Minibinder variants against a carrier domain-containing protein

The target was a carrier domain-containing protein from Pseudomonadota.

Target sequence: MSTEHDIADFITAFIADRTGVAANEIEPDENLGSYGLGSMQAVDLVGSLEDRYGVTLPPALVFQYPTVNELSVAVAQRAATAGV

Starting binder sequence: SSALERQLRNPQFRRFFPGILEQVEEGEVSPEDAREWFKIFLDEFKEYAGLSDEEAEEIMREFDRRLAERAEEAARRAAQ

A model of the two together, with the target as the first chain:
């Protein structure tokens, strides 16, 4: 089981829903802004991740880690720390 | 500032404005990066919220003031 994989799927689905880009066209190492995700939607993504995974996340996290893979790793690391 | 106070009622703005300043104070984000990312956010938010140029400038001035304060605090914490 991969918590990072589950988070990556959540992020991908969020982007697909907000931008209309098909989930299978979202490359996990591509900058999220390339798909038309605005900075306000990016802040909403952080809030959605907090709610989904029960963690507090810094709001600039998506700017610091602007790909599906980077963001999912960053969220997973924080979720693991909060779990302890 | 009345422009800032009005926009703190918006959920995205309320999350981002104070949160990114806190990240600077905690040393997680450089003041330079925070300013760049807030400016990008504010430019998009200005159109969304229908802000005048003057309102957006007022908010940016208040952000810059608070950013300097948070950067000074971050420097003080790093010295401890």
């Amino acid at each position: 089981m991969s918590t990072e994989h589950d988070i990556a799927d959540f992020i991908t689905a969020f982007i697909a829903d907000r931008t209309g880009v098909a989930a299978n066209e979202i490359e996990p190492d591509e900058n999220l802004g390339s798909y038309g995700l605005g900075s306000m939607q990016a802040v909403d993504l952080v809030g959605s991740l907090e709610d989904r995974y029960g963690v507090t996340l810094p709001p600039a996290l998506v700017f610091q880690y602007p790909t599906v893979n980077e963001l999912s790793v960053a969220v997973a690391q924080r979720a693991a720390t909060a779990g302890v | 500032s009345s422009a800032l106070e009005r926009q703190l009622r918006n959920p995205q703005f309320r999350r981002f404005f104070p949160g990114i300043l806190e990240q600077v104070e905690e040393g997680e984000v450089s003041p330079e990066d925070a300013r760049e990312w807030f400016k990008i956010f504010l430019d998009e938010f200005k159109e969304y919220a229908g802000l005048s140029d003057e309102e957006a400038e007022e908010i940016m001035r208040e952000f810059d003031r608070r950013l300097a304060e948070r950067a000074e605090e971050a420097a003080r914490r790093a010295a401890q």

All structures and effects on binding were predicted by computer, and none was measured.

The first mutant, E44→R, was made in helix 3 of the starting binder, which served as the baseline. E44 lay against target G38 and S39 and hydrogen-bonded to both the backbone and the side chain of S39. According to the model, the swap likely diminished binding greatly. The mutant could not be placed reliably on the target. Arginine is longer and positively charged, and probably could not replace a carboxylate as an acceptor of hydrogen bonds.

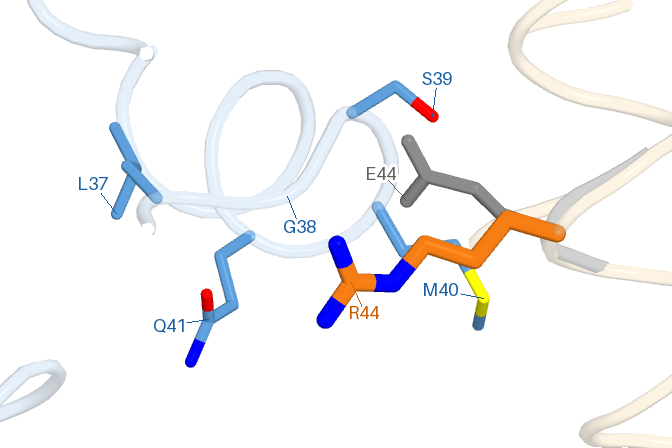
E44→R laid onto the baseline pose near target G38, S39 and M40, with the old side chain in gray, the new one in orange and target residues in blue. Only one of the repeated predictions is pictured each time, with dashes for its possible hydrogen bonds; the text follows the consensus of the predictions, so the two can differ.

Q12→F changed a helix 2 glutamine that touched target M40 and D44 and formed a hydrogen bond to D44. With this swap, recognition of the target was predicted to deteriorate. The phenylalanine still rested on both residues, but the hydrogen bond was gone. A nonpolar ring was presumably a poor neighbor for the charged aspartate.

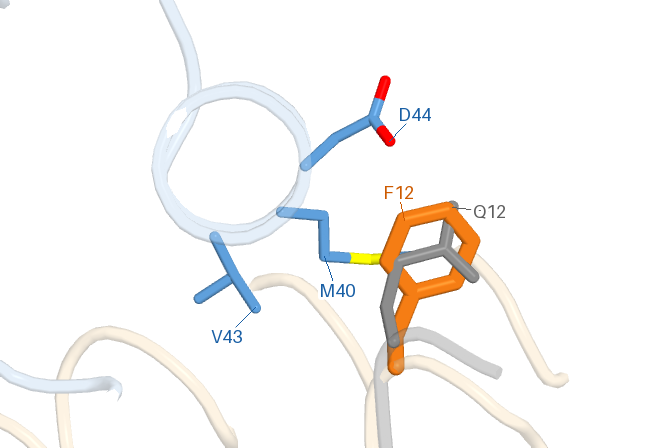
Q12→F beside target M40, V43 and D44.

Further along helix 2, I20→S replaced an isoleucine that sat against target A60. Swapping in serine was expected to leave a much weaker binder. No dependable model of the complex emerged. Serine is small and polar, so it likely removed the hydrophobic cover over the alanine's methyl group, and it may also have loosened the binder's own packing.

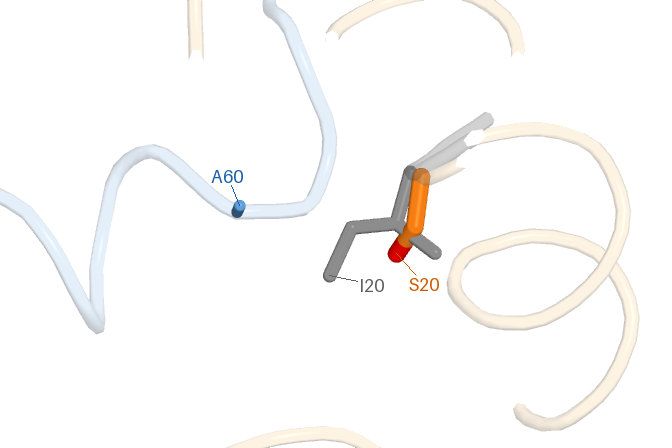
I20→S superimposed on the baseline pose, with target A60.

F16→D put an acid in helix 2 where a phenylalanine had contacted target V43, P59 and F63. In the predictions, this mutant came out far behind the baseline. Its position on the target was uncertain. Those target residues form a nonpolar patch, and burying a carboxylate there would probably cost its hydration without supplying a partner for the charge.

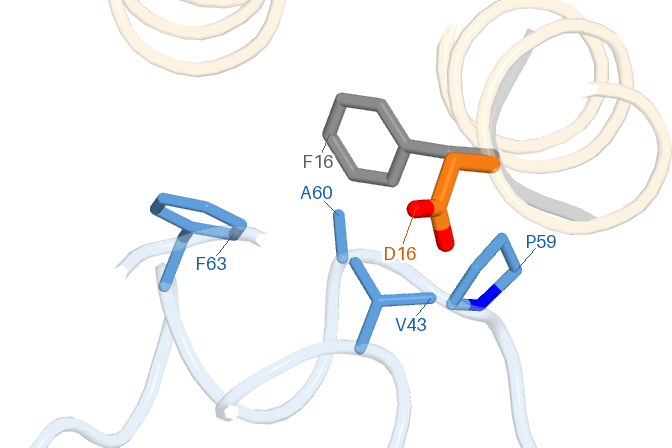
F16→D laid onto the baseline pose among target V43, P59, A60 and F63.

The neighboring swap, R15→G, removed a helix 2 side chain that leaned on target V43 and formed a salt bridge with target E50. The computed verdict for binding was impairment. Glycine only grazed target P59. Elsewhere, binder Q12 gained a hydrogen bond to the backbone of target M40, while binder F41 lost contact with target S39. The missing salt bridge and packing were the likely cause, although glycine's flexibility may also have destabilized the helix.

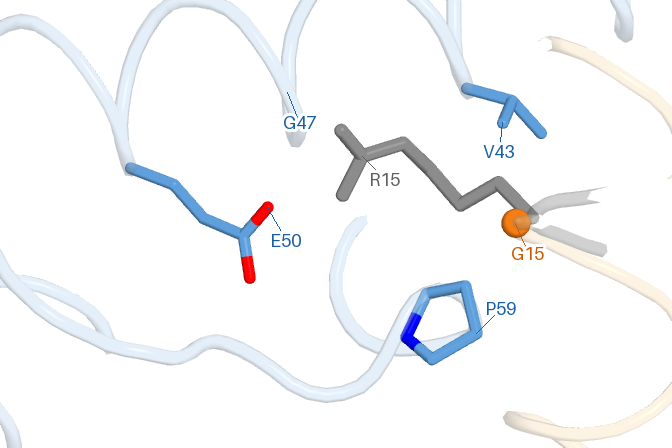
R15→G with target V43, G47, E50 and P59.

In helix 3, F41→L exchanged a ring that lay on target S39, M40 and V43 for a smaller, branched side chain. From what the model said, the swap likely reduced binding by a wide margin. There was no trustworthy pose from which to read new contacts. Because leucine is also nonpolar, hydrophobicity alone seemed insufficient here, and the reach or flat face of the ring may have mattered.

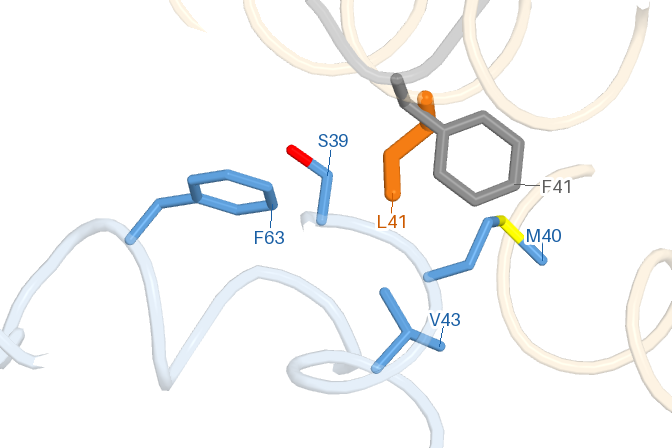
F41→L near target S39, M40, V43 and F63.

Y48→I altered a helix 3 tyrosine whose partner was target M40. Once the swap was made, modelled recognition of the target worsened. Isoleucine still touched M40, so the contacts alone did not explain the loss. One possibility was that methionine, which often associates favorably with aromatic rings, was less well covered by a short aliphatic group.

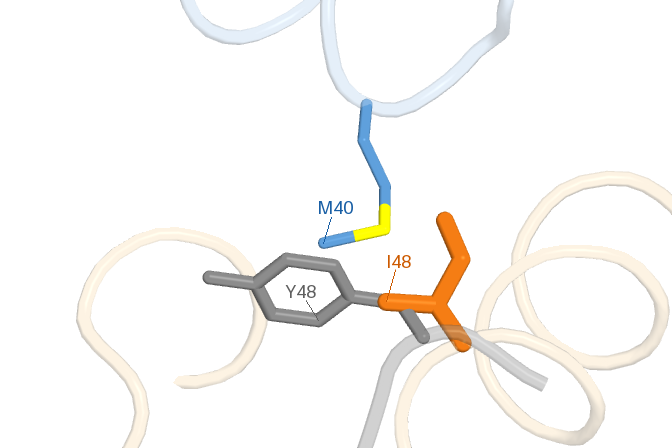
Y48→I next to target M40.

W37→V shrank the helix 3 tryptophan that spanned target A60, F63 and Q64. Putting valine there was predicted to make the design a far weaker binder. The model found no convincing way to dock it. Valine offers only a fraction of the surface of an indole ring and probably could not reach across this part of the target.

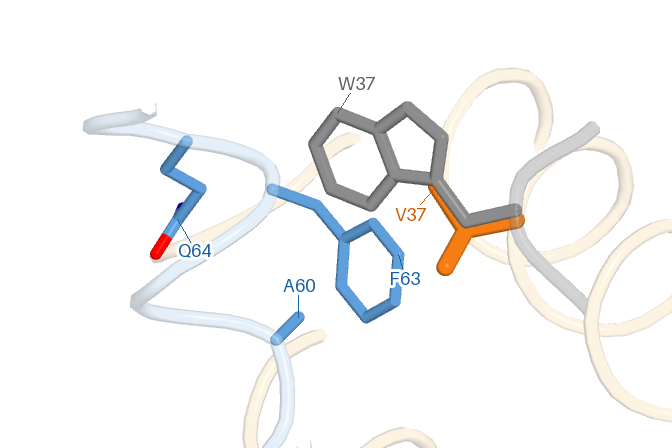
W37→V with target A60, F63 and Q64.

E44→K returned to the helix 3 glutamate that touched target G38 and hydrogen-bonded to target S39. When modelled, the mutant finished a long way behind the baseline. As with arginine, the bound arrangement was left unresolved. Target S39 lies at the start of a helix, where exposed backbone NH groups tend to favor a negatively charged acceptor, which would account for the poor showing of both basic residues.

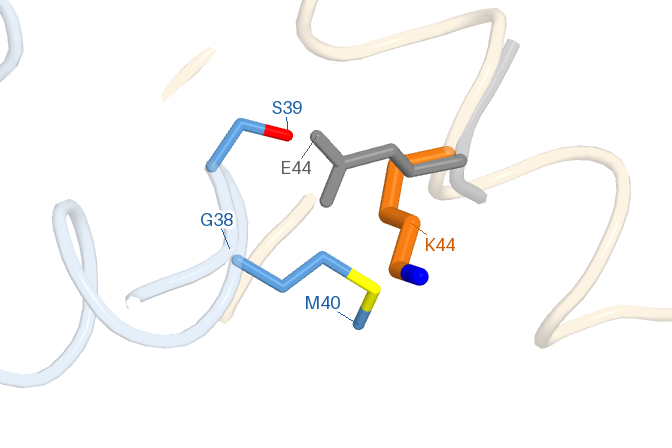
E44→K beside target G38, S39 and M40.

V29→I lengthened a residue in the loop between binder helices 2 and 3, where valine made only glancing contact with target Q64. The predicted verdict for binding was improvement. Isoleucine settled against Q64, suggesting that its extra carbon closed a small gap while preserving the branched, nonpolar character of the position. This mutant became the baseline.

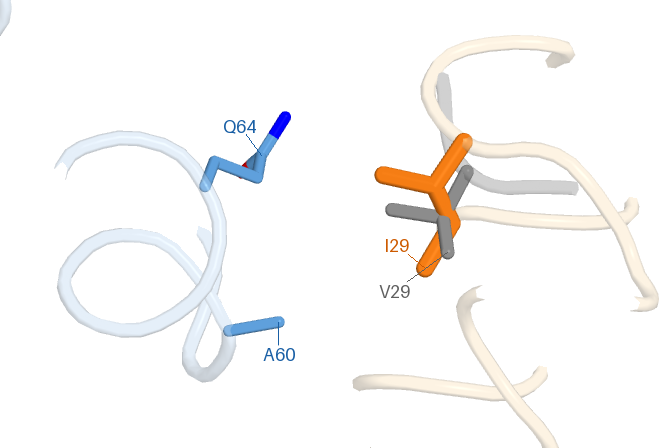
V29→I near target A60 and Q64.

On that background, I20→V shortened the helix 2 isoleucine that rested on target A60. The model indicated that the swap likely had little or no effect on binding. Valine just brushed target P59 and A60. Taken with the serine mutant, this suggested that nonpolar character mattered more here than close contact with the alanine. The baseline kept I20.

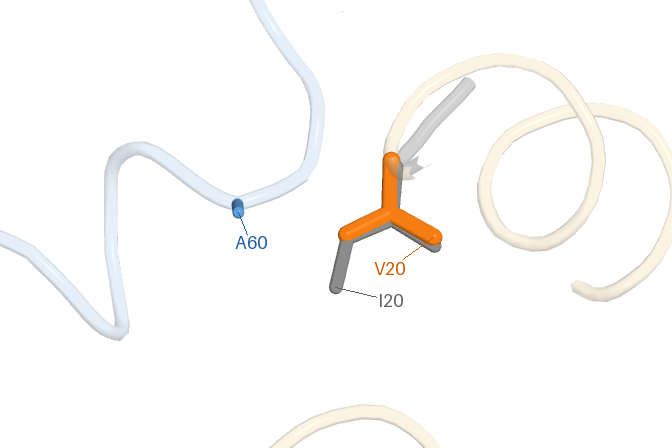
I20→V next to target A60.

Q7→A changed a helix 1 residue that had no persistent contact with the target. With alanine in place, recognition of the target was expected to improve. A7 made no lasting contact either, so the interface offered no direct explanation. Alanine strongly favors helices and may have steadied the binder's fold. The swap joined V29→I in the baseline.

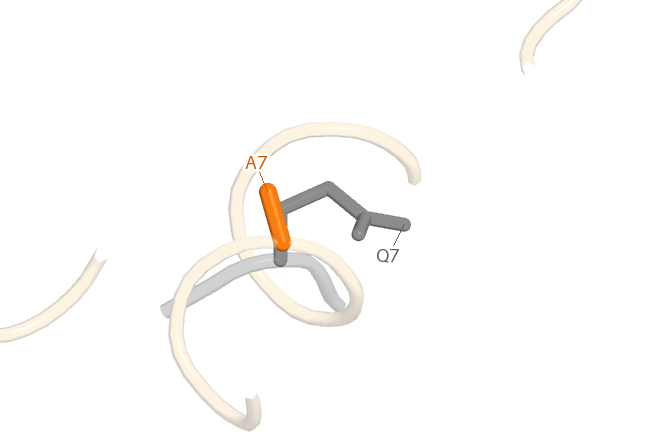
Q7→A, with no target residue close enough to be drawn.

Q12→T revisited the helix 2 glutamine, which in the current baseline made only its hydrogen bond to target D44. Swapping in threonine left a stronger binder, by the model's estimate. T12 kept the bond to D44 and also nestled against target M40 and V43, while binder R15 gained contact with target G47. Threonine pairs a hydroxyl with a methyl group, so it could plausibly serve both the acid and its nonpolar neighbors, whereas phenylalanine had offered only packing. The swap was carried forward with Q7→A/V29→I.

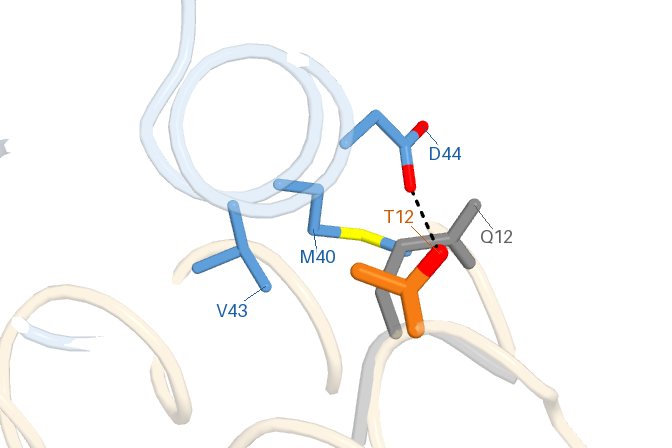
Q12→T among target M40, V43 and D44.

F16→R placed a positive charge in helix 2, where the phenylalanine now touched target V43, P59, A60 and F63. The calculation put this mutant far behind the baseline. It yielded no credible bound structure. Since aspartate had fared similarly, the nonpolar patch appeared to reject a charge of either sign.

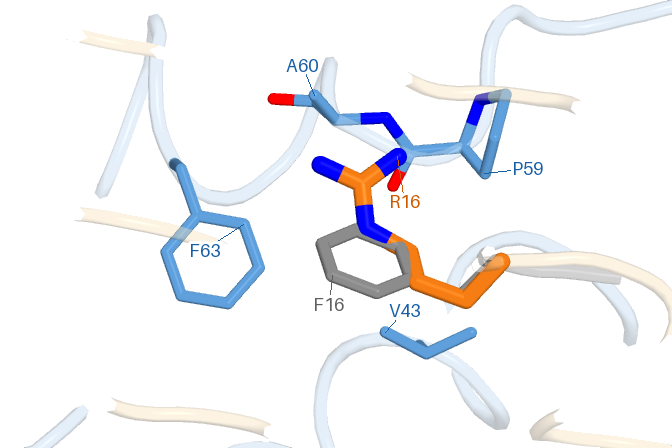
F16→R superimposed on the baseline pose, with target V43, P59, A60 and F63.

W37→I put an aliphatic residue in place of the helix 3 tryptophan that covered target A60, F63 and Q64. For binding, the modelled verdict was severe impairment. Isoleucine held on to F63 but no longer reached A60 or Q64. Together with the valine mutant, this implied that the site depended on the breadth of the indole ring.

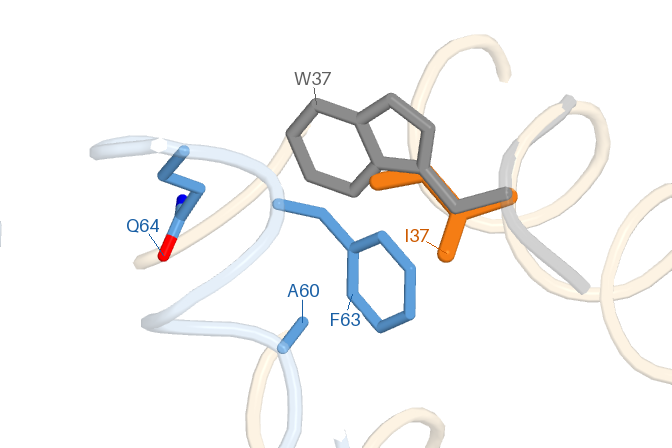
W37→I beside target A60, F63 and Q64.

F16→L traded the helix 2 ring lying on target V43, P59, A60 and F63 for an aliphatic side chain. Going by the model, the swap likely left binding about the same. Leucine contacted only V43 and P59, and binder E44 lost its packing against target S39. Unlike the charged replacements, leucine presumably kept enough of the patch under hydrophobic cover, so an aromatic ring did not seem essential. F16 stayed in the baseline.

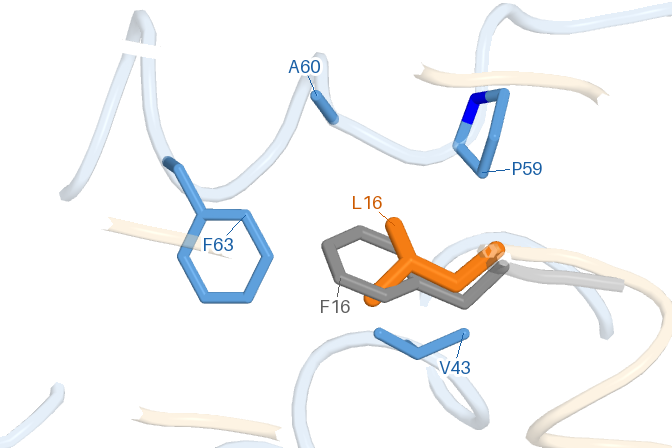
F16→L with target V43, P59, A60 and F63.

F45→Y added a hydroxyl to a helix 3 ring that bordered target M40. Recognition of the target was predicted to continue essentially unaltered. Tyrosine maintained the M40 contact, although binder R15 no longer touched target G47. The shared ring probably did the same job in both residues, and the hydroxyl found no hydrogen-bond partner on the target. The baseline retained F45.

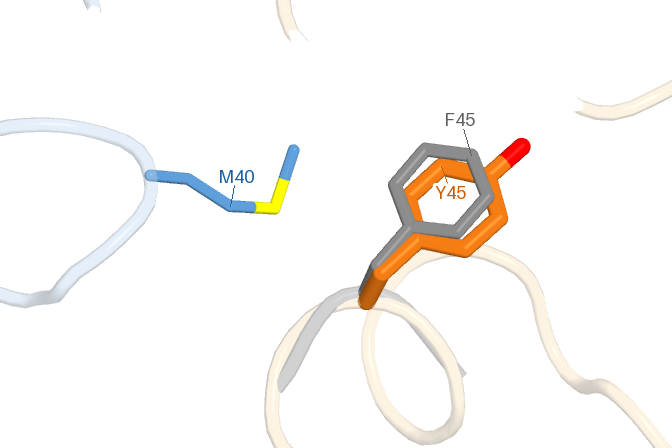
F45→Y next to target M40.

The best design overall was Q7→A/Q12→T/V29→I. It was predicted to bind far better than the starting binder, and its interface was modelled with confidence.

Final binder sequence: SSALERALRNPTFRRFFPGILEQVEEGEISPEDAREWFKIFLDEFKEYAGLSDEEAEEIMREFDRRLAERAEEAARRAAQ

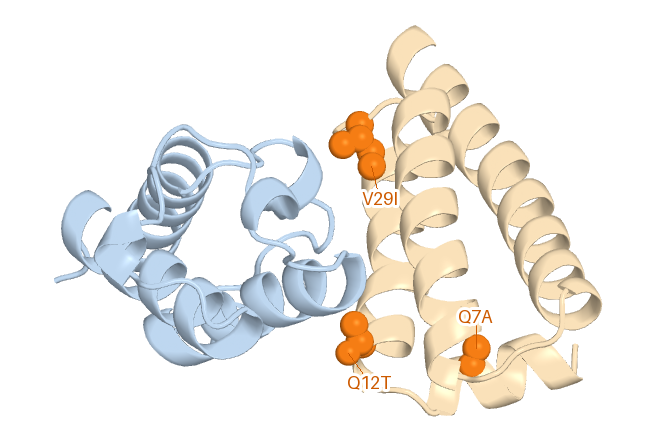
The whole final complex, with the target in pale blue, the binder in pale orange and the side chains of Q7→A/Q12→T/V29→I as orange spheres.

The predictions favored a binder that covered the target's nonpolar surface with helices 2 and 3. In binder helix 3, they preferred large aromatic residues: W37 across target A60, F63 and Q64, F41 on target S39, M40 and V43, and Y48 on target M40, with either phenylalanine or tyrosine at position 45. Binder helix 2 needed hydrophobic residues but allowed more choice of shape, accepting phenylalanine or leucine at position 16 and isoleucine or valine at position 20. Isoleucine was preferred to valine at binder position 29, beside target Q64, and alanine to glutamine at position 7, away from the interface.

Among the binder's polar residues, the predictions favored E44 as an acceptor for target S39 and the backbone of M40, R15 opposite target E50, and a compact T12 bonded to target D44. In the final model, binder Q23 also hydrogen-bonded to target Q64 and the backbone of A60, and binder E28 paired with target R78, but neither position was varied. The swaps to avoid most, judged by predicted binding, were a positive charge at binder position 44, either charge at 16, serine at 20, and smaller aliphatic residues at 37 or 41. Phenylalanine at 12, glycine at 15 and isoleucine at 48 carried lesser but clear predicted costs.